How does a small helical protein grip a surface that is part greasy, part charged? The site offers an aromatic patch, a loop of small residues and a proline, and acidic and basic side chains close by. A binder must cover the first without stranding the second. The target is the biotin carboxyl carrier protein of acetyl-CoA carboxylase from Termititenax, possibly one domain of it; it carries the biotin used in carboxylation. Structures and outcomes here are all computed, and however plausible the binding effects look, nobody has measured them.

Target sequence: MDFQRIEQFIKLVEQSDINGLTIEEGDCKIEIQKSNGPAVIPAGFFPPAPVAAEAADLVAVPETARVPGLQEIRSPMSGTFYQASAPDAAPLVKVGDRVDKGQPVCIVEAMKTFNEIEADSAGTIEEILAGNAQPVEAGQPLFRIRA

The binder is a 79-residue minibinder with three helices.

Starting binder sequence: ENEFQRAARRFYRVRAYAKRQNYPKYLIMELNRVAWMLWELEKMYDAGETGREFMERFQEFKEDFEEYLMAVRRWRRAN

The two are predicted to dock like this:
Amino acid sequence: MDFQRIEQFIKLVEQSDINGLTIEEGDCKIEIQKSNGPAVIPAGFFPPAPVAAEAADLVAVPETARVPGLQEIRSPMSGTFYQASAPDAAPLVKVGDRVDKGQPVCIVEAMKTFNEIEADSAGTIEEILAGNAQPVEAGQPLFRIRA
Amino acid sequence: ENEFQRAARRFYRVRAYAKRQNYPKYLIMELNRVAWMLWELEKMYDAGETGREFMERFQEFKEDFEEYLMAVRRWRRAN
């Protein structure tokens, strides 16, 4: 699959009167559609061009986009959230605690394996978004931190 | 003292010993994981929820605790 050729096809579709282009070549199928409504992607996860950056921004940071230093720590996997390494241990962090990049902030247990989740950046824990012993999904926000 | 209470006491003694002897981190982390299983079982027990689900989770706890003990034996033989 040639990346430059695909770009040429996209430009051709944009410059012409056609509404779309479908190319099938062996195991590869390429569909190019002109001027889609937002949020409708019938053939895949290719976002519409006019809203791609804005949709990514909305998904990523609607409440933190331009607020300096507000970031989220998300779970890398589905599992069970624990606030401490053991039931008799103190929580790894609490609201108001300062954390450093690489500091463990919680545990996510998946498939009988403990995974220490580390802060991606330094900051102060603004909010804990998951409950102790509660299930969480991959990509689910667990903490909000303020730099 | 019933079977669950005896198993819980034994687990606490074994875990306390492993912590005092500074066992390797991977064994302590496994004990901590099993400690969370026991914590959930103790909540169910205190609420009187000792039916089928409790017995199934208690069996899993016993199996995971035994797997820990086997891992300790392998570690001691290697060191």

On the target, Tyr82 and Phe114 supply the aromatic surface, Ala84 to Asp88 form the loop, and Glu109 and Lys112 bring opposite charges. Each variant is built from the current lead, at first the starting design. A variant that outperforms it becomes the new lead; otherwise the lead stands.

What happens if two helix 2 residues of the binder change together, Met29 to Gln and Arg33 to Leu? The variant far underperforms the current lead in silico. Arg33 packs on the target's Glu109, Lys112 and Phe114 and hydrogen-bonds to the backbone of Lys112. Leu33 keeps the packing but loses the hydrogen bond, a likely cost, since leucine has no polar group. Residue 29 only grazes Phe114 either way, and the pair cannot be separated.

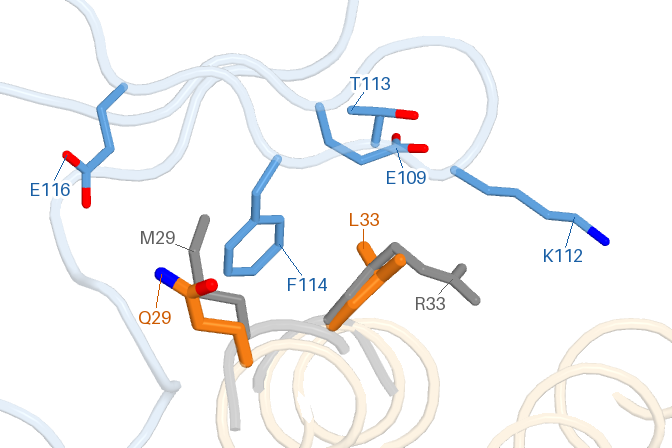
Met29 to Gln and Arg33 to Leu, with the old side chains in gray, the new ones in orange and target residues including Glu109, Lys112 and Phe114 in blue. Only one of the repeated predictions is pictured each time, with dashes for its possible hydrogen bonds; a bond that most other predictions lack is treated as absent in the text.

And if the same positions take Met29 to Ile and Arg33 to His? In silico, this pair also falls far short of the lead. Ile29 now packs on Phe114, yet His33 touches only Glu109 and Phe114, without the packing or hydrogen bond at Lys112. Histidine is smaller than arginine and usually less charged, which may explain the loss, though the two substitutions arrive together.

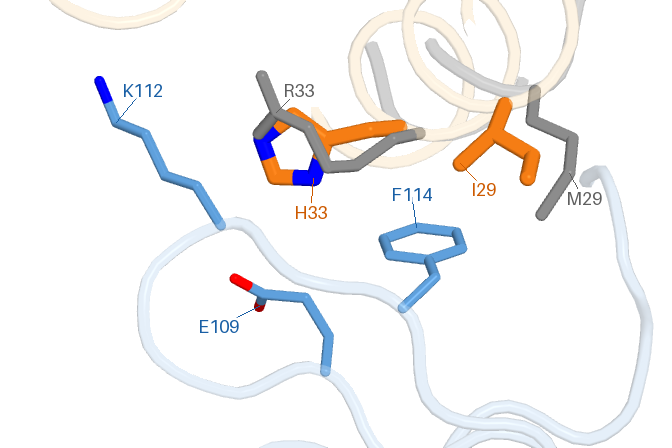
Met29 to Ile and Arg33 to His near Glu109, Lys112 and Phe114, with the old binder laid onto the new pose.

On helix 1, what does Arg15 to Leu do? It far underperforms in silico. Arg15 forms a salt bridge with the target's Asp88; with Leu15, the model no longer settles on a reliable placement. Leucine cannot pair with the acid's charge, a plausible reason for the drop.

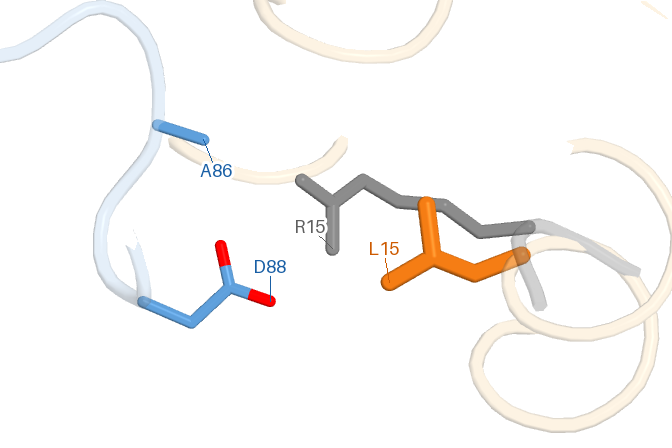
Arg15 to Leu near Ala86 and Asp88, with the variant laid onto the earlier design's pose.

Consider Trp36 to Met on helix 2 combined with Asp64 to Glu on helix 3. How does the variant fare? Far worse than the lead, by prediction. Trp36 covers Tyr82, Ala84, Ala86, Pro87, Phe114 and Asn132 and hydrogen-bonds to the backbone of Ala84, while Asp64 pairs with Lys112. No dependable pose remains from which to read new contacts. Methionine lacks tryptophan's broad aromatic surface, but this pair alone cannot assign the blame.

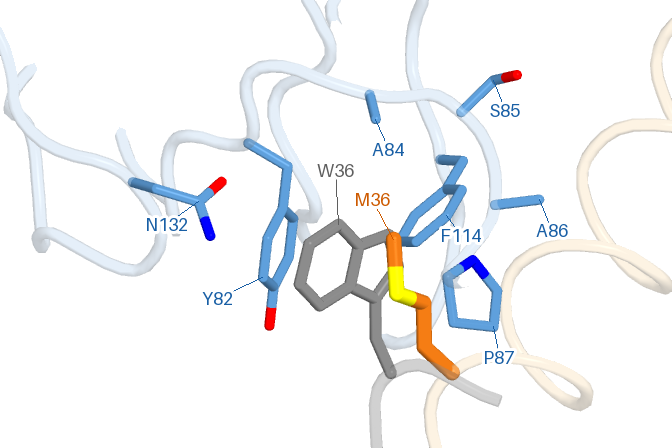
Trp36 to Met, shown with target residues including Tyr82, Ala86, Pro87 and Phe114.

Can Lys25 to Arg on helix 2 accompany Asp64 to Asn on helix 3? The variant underperforms plainly, though not drastically, in silico. Arg25 keeps the salt bridge to the target's Glu116. Asn64, however, merely grazes Lys112, where Asp64 packed and formed a salt bridge, and the binder's Lys19 loses its bridge to Asp88. Asparagine's lack of charge may matter, but two substitutions are in play.

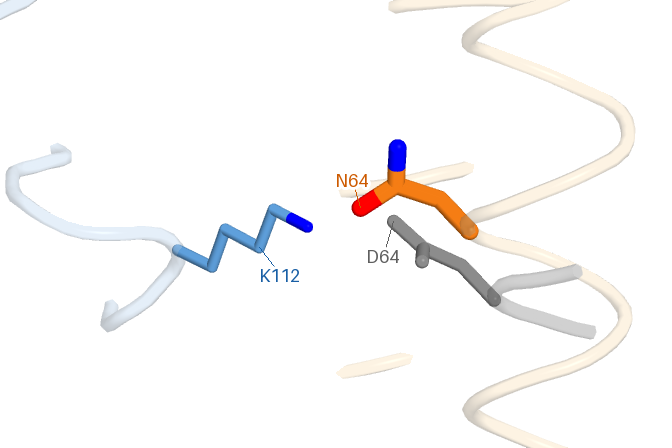
Asp64 to Asn beside the target's Lys112.

What if Arg33 to Tyr is the only substitution? The result far underperforms the current lead in silico. The arginine's packing on Glu109, Lys112 and Phe114 and its backbone hydrogen bond give way to an interface the model cannot place with confidence. Tyrosine brings an aromatic ring but no positive charge to set beside Glu109, which may be part of the problem.

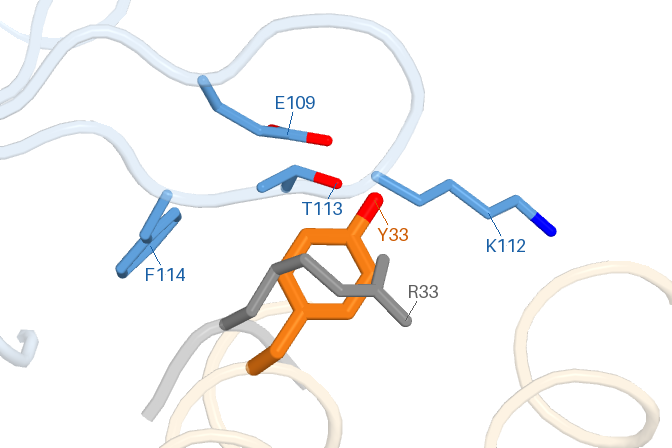
Arg33 to Tyr near Glu109, Lys112, Thr113 and Phe114, with the variant laid onto the earlier design's pose.

Now take Asp64 to Asn by itself: what follows? It plainly underperforms in silico, so this substitution is costly even alone. The salt bridge to Lys112 shrinks to a glancing contact. The pose shifts, the binder's Glu67 forms its own bridge to Lys112, and Glu40 packs on Ala133, but these gains do not rescue the prediction. A neutral side chain seems a poor match for the lysine here.

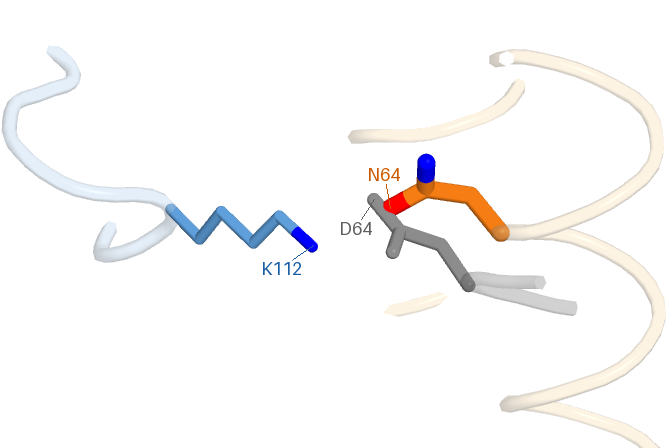
Asp64 to Asn beside the target's Lys112, as a single substitution.

Would Arg33 to Phe suit the neighboring Phe114? Not according to the model: the variant far underperforms. Arg33's contacts with Glu109, Lys112 and Phe114 are replaced by no trustworthy arrangement. Phenylalanine can stack on an aromatic neighbor but cannot supply the hydrogen bond to the Lys112 backbone, a likely part of the loss.

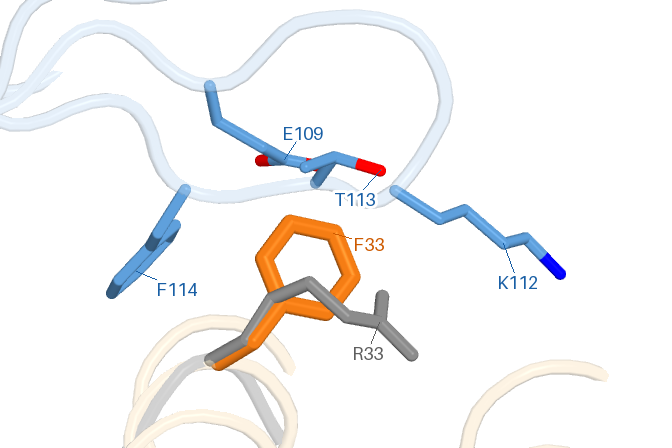
Arg33 to Phe near Glu109, Lys112, Thr113 and Phe114, with the variant laid onto the earlier design's pose.

Glu30 to Gln removes one negative charge from helix 2. What does it do? This variant outperforms the lead in silico and becomes the current lead. Glu30 has only a marginal contact with Lys112, and Gln30 has no steady one. The contacts do not explain the gain; if anything, an acid near a lysine should help.

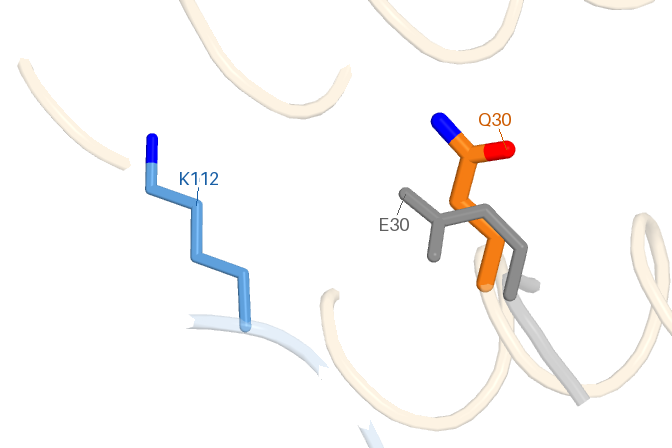
Glu30 to Gln near the target's Lys112.

With Gln30 in place, what do Ala35 to Tyr and Glu40 to Lys on helix 2 do together? They outperform in silico, and both join the current lead. Ala35 packs only on Pro87; Tyr35 reaches Ala86, Pro87 and Asp88. Residue 40 moves from packing on Ala133 to packing on and hydrogen-bonding with Tyr82. Elsewhere, Arg33 gains a salt bridge to Glu109 and Trp36 a hydrogen bond to the Ser85 backbone, while Lys19 loses Asp88. Tyrosine's larger surface may help, but the credit cannot be divided.

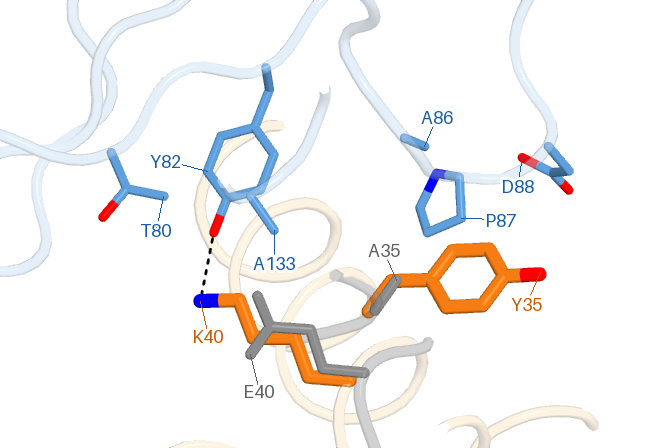
Ala35 to Tyr and Glu40 to Lys, with target residues including Tyr82, Ala86, Pro87 and Asp88.

Does the new lead tolerate Arg33 to Gln with Trp36 to Met? It does not: the variant far underperforms in silico. Arg33 bridges to Glu109 and bonds to the Lys112 backbone, and Trp36 spans the aromatic patch and loop. The model finds no firm pose without them. Glutamine is polar but uncharged, and methionine is not aromatic; either change could contribute.

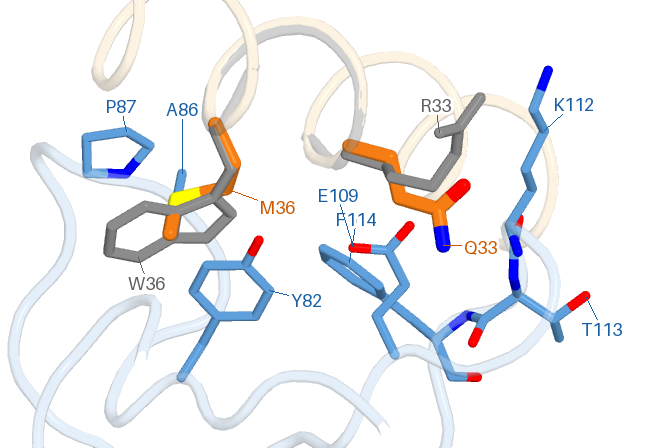
Arg33 to Gln and Trp36 to Met near Tyr82, Pro87, Glu109 and Phe114, with the variant laid onto the earlier design's pose.

What does Gln5 to Glu on helix 1 change? Almost nothing: in silico, it matches the lead, which stays. Neither side chain has a steady target contact. Lys40 no longer packs on Tyr82, yet the prediction barely moves. With residue 5 away from the interface, a small effect is unsurprising.

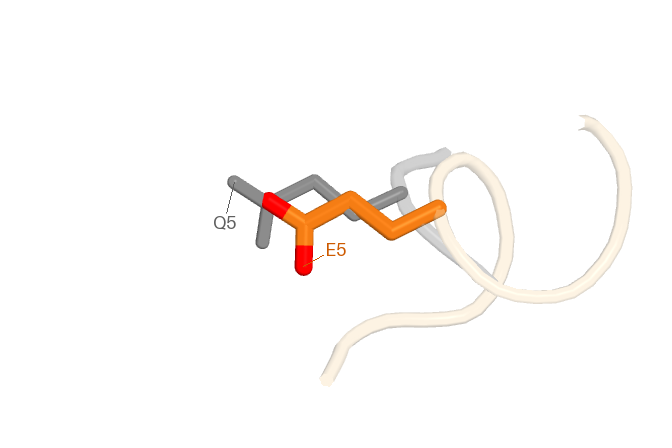
Gln5 to Glu, with no target residue close enough to be drawn.

How does reversing a charge on helix 2, Lys25 to Glu, fare? It outperforms in silico and is carried forward as the current lead. That is surprising, because Lys25 has a salt bridge to Glu116 and Glu25 has no steady contact. Trp39 gains packing on Asn132, but Lys40 loses Tyr82 and Tyr35 loses Ala86. The contacts listed do not account for the improvement.

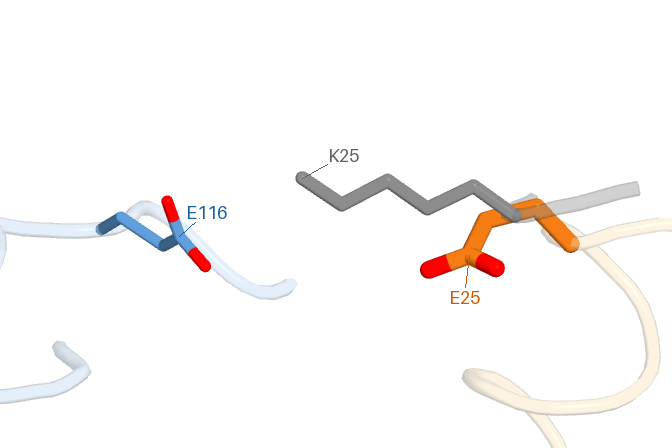
Lys25 to Glu near the target's Glu116.

In this lead, what does Arg33 to Ser do? It far underperforms in silico. Arginine's packing on Glu109 and Lys112 disappears, as does its backbone hydrogen bond, leaving Ser33 against Phe114 alone. Serine is polar but probably too small to replace that reach.

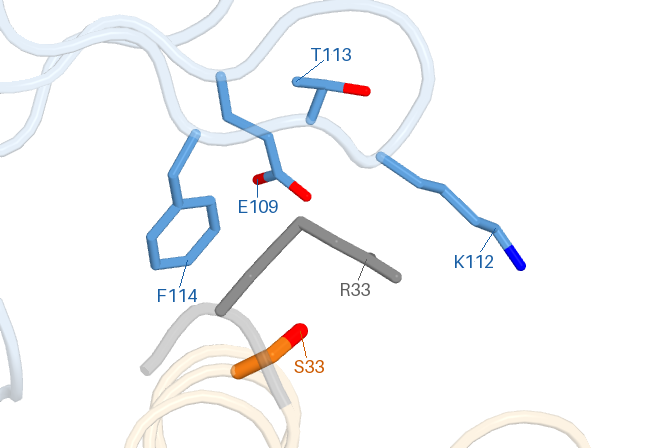
Arg33 to Ser near Glu109, Lys112, Thr113 and Phe114.

What does Trp36 to Met do as a lone substitution? The variant far underperforms in silico, showing that this change is damaging without a partner. Trp36 packs on six target residues, from Tyr82 to Asn132, and hydrogen-bonds to the backbone of Ala84 and Ser85. Met36 yields no pose worth trusting. The lost aromatic surface is a reasonable explanation.

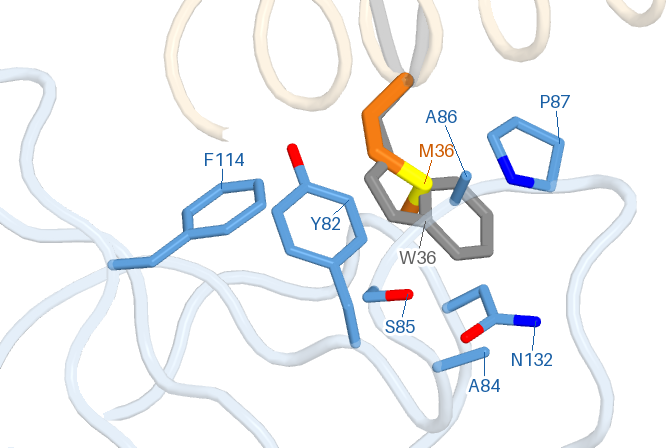
Trp36 to Met near Tyr82, Ala86, Pro87 and Phe114, with the variant laid onto the earlier design's pose.

On helix 3, what is the effect of Glu67 to Ile? In silico, the variant performs about as well as the lead, which stays. Glu67's salt bridge to Lys112 vanishes and Ile67 finds no steady contact. Asp64 also lies near that lysine, so the second acid may be partly redundant.

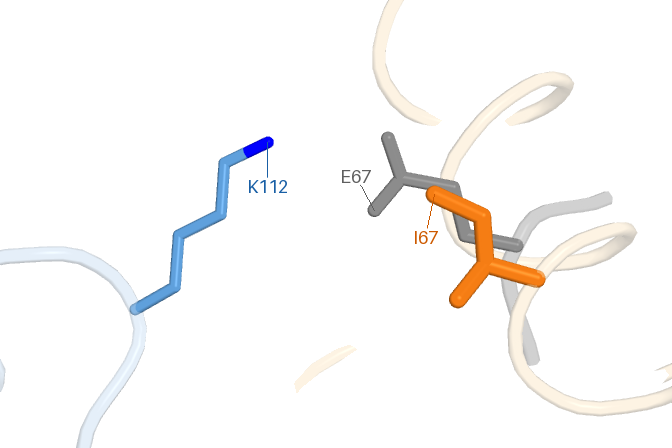
Glu67 to Ile near the target's Lys112.

Can Arg33 to Val hold the site? The prediction says no, and the variant far underperforms. Val33 still packs on Glu109, Lys112 and Phe114, and the binder's Asn32 even gains a hydrogen bond to the Ser85 backbone. What goes missing is residue 33's own hydrogen bond to the Lys112 backbone, which valine's nonpolar side chain cannot make.

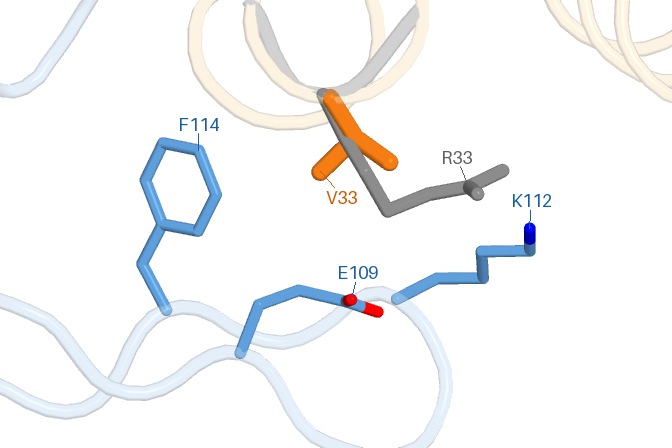
Arg33 to Val near Glu109, Lys112 and Phe114, with the old binder laid onto the new pose.

What follows from Lys19 to Leu on helix 1? Little: it matches the lead in silico, and the lead stays. Lys19 only skims Asp88 here, and Leu19 has no steady contact. So weak a charge pairing probably leaves little to lose.

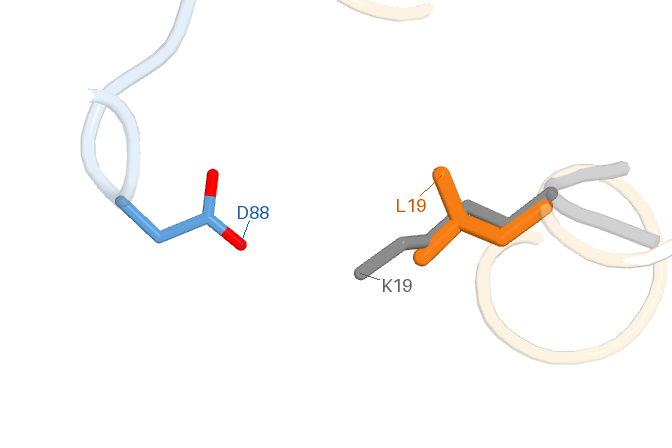
Lys19 to Leu near the target's Asp88.

And Glu67 to Met on helix 3? Again the two are about level in silico, and the lead is unchanged. The salt bridge to Lys112 disappears with no steady replacement, suggesting that the pairing adds little in this setting.

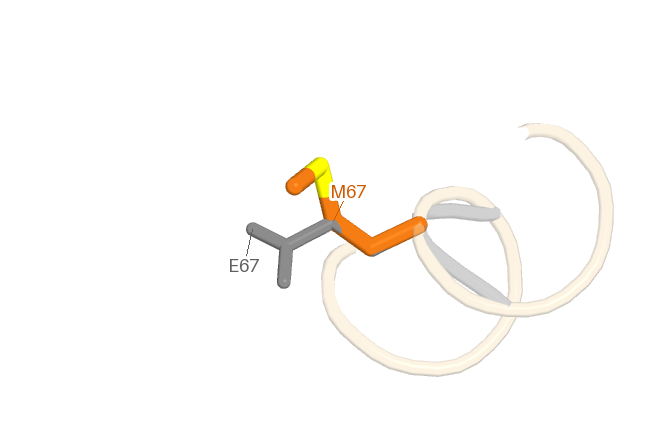
Glu67 to Met, with the old binder laid onto the new pose and no target residue close enough to be drawn.

The overall best is therefore the variant carrying Lys25 to Glu, Glu30 to Gln, Ala35 to Tyr and Glu40 to Lys. It far outperforms the starting design in silico, and its modelled interface is confident.

Final binder sequence: ENEFQRAARRFYRVRAYAKRQNYPEYLIMQLNRVYWMLWKLEKMYDAGETGREFMERFQEFKEDFEEYLMAVRRWRRAN

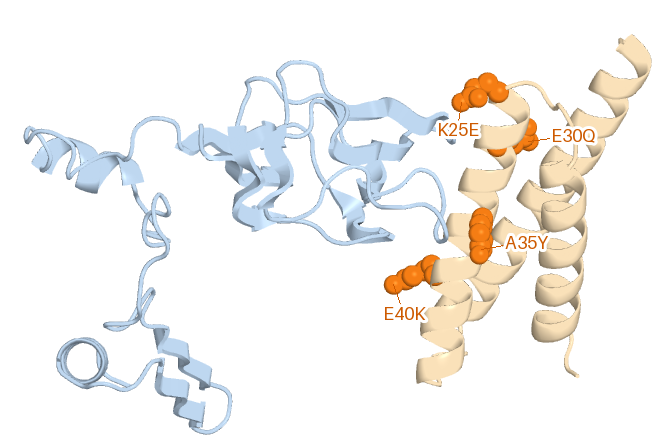
The whole final complex, with the target in pale blue, the binder in pale orange and the side chains that differ from the start as orange spheres.

What does this target want from a binder? The predictions favor a broad aromatic side chain at position 36, where tryptophan covers Tyr82, Phe114 and the loop; methionine fails there even alone. They favor arginine at 33, which combines packing with a hydrogen bond to the Lys112 backbone. Greasy, aromatic and small polar replacements all fare far worse, even when some packing survives, though a few were tested with partners. Arg15 is favored opposite Asp88, and leucine is a poor substitute. Asp64 is favored opposite Lys112 over neutral asparagine; glutamate was tried only alongside the Trp36 change, so it remains unresolved.

Tyr35 and Lys40 are favored as a pair, with Tyr35 keeping its contacts with Pro87 and Asp88 in the final model. Gln30 and Glu25 are favored too, for reasons the contacts do not reveal. Positions 5, 19 and 67 tolerate the changes tried. Met29, Asn32 and Trp39 also touch the target, but position 29 was never tested alone and the other two were never varied. The broad caution is to avoid trading the key charged or aromatic anchors for side chains that merely fill space, and not to count every salt bridge as essential.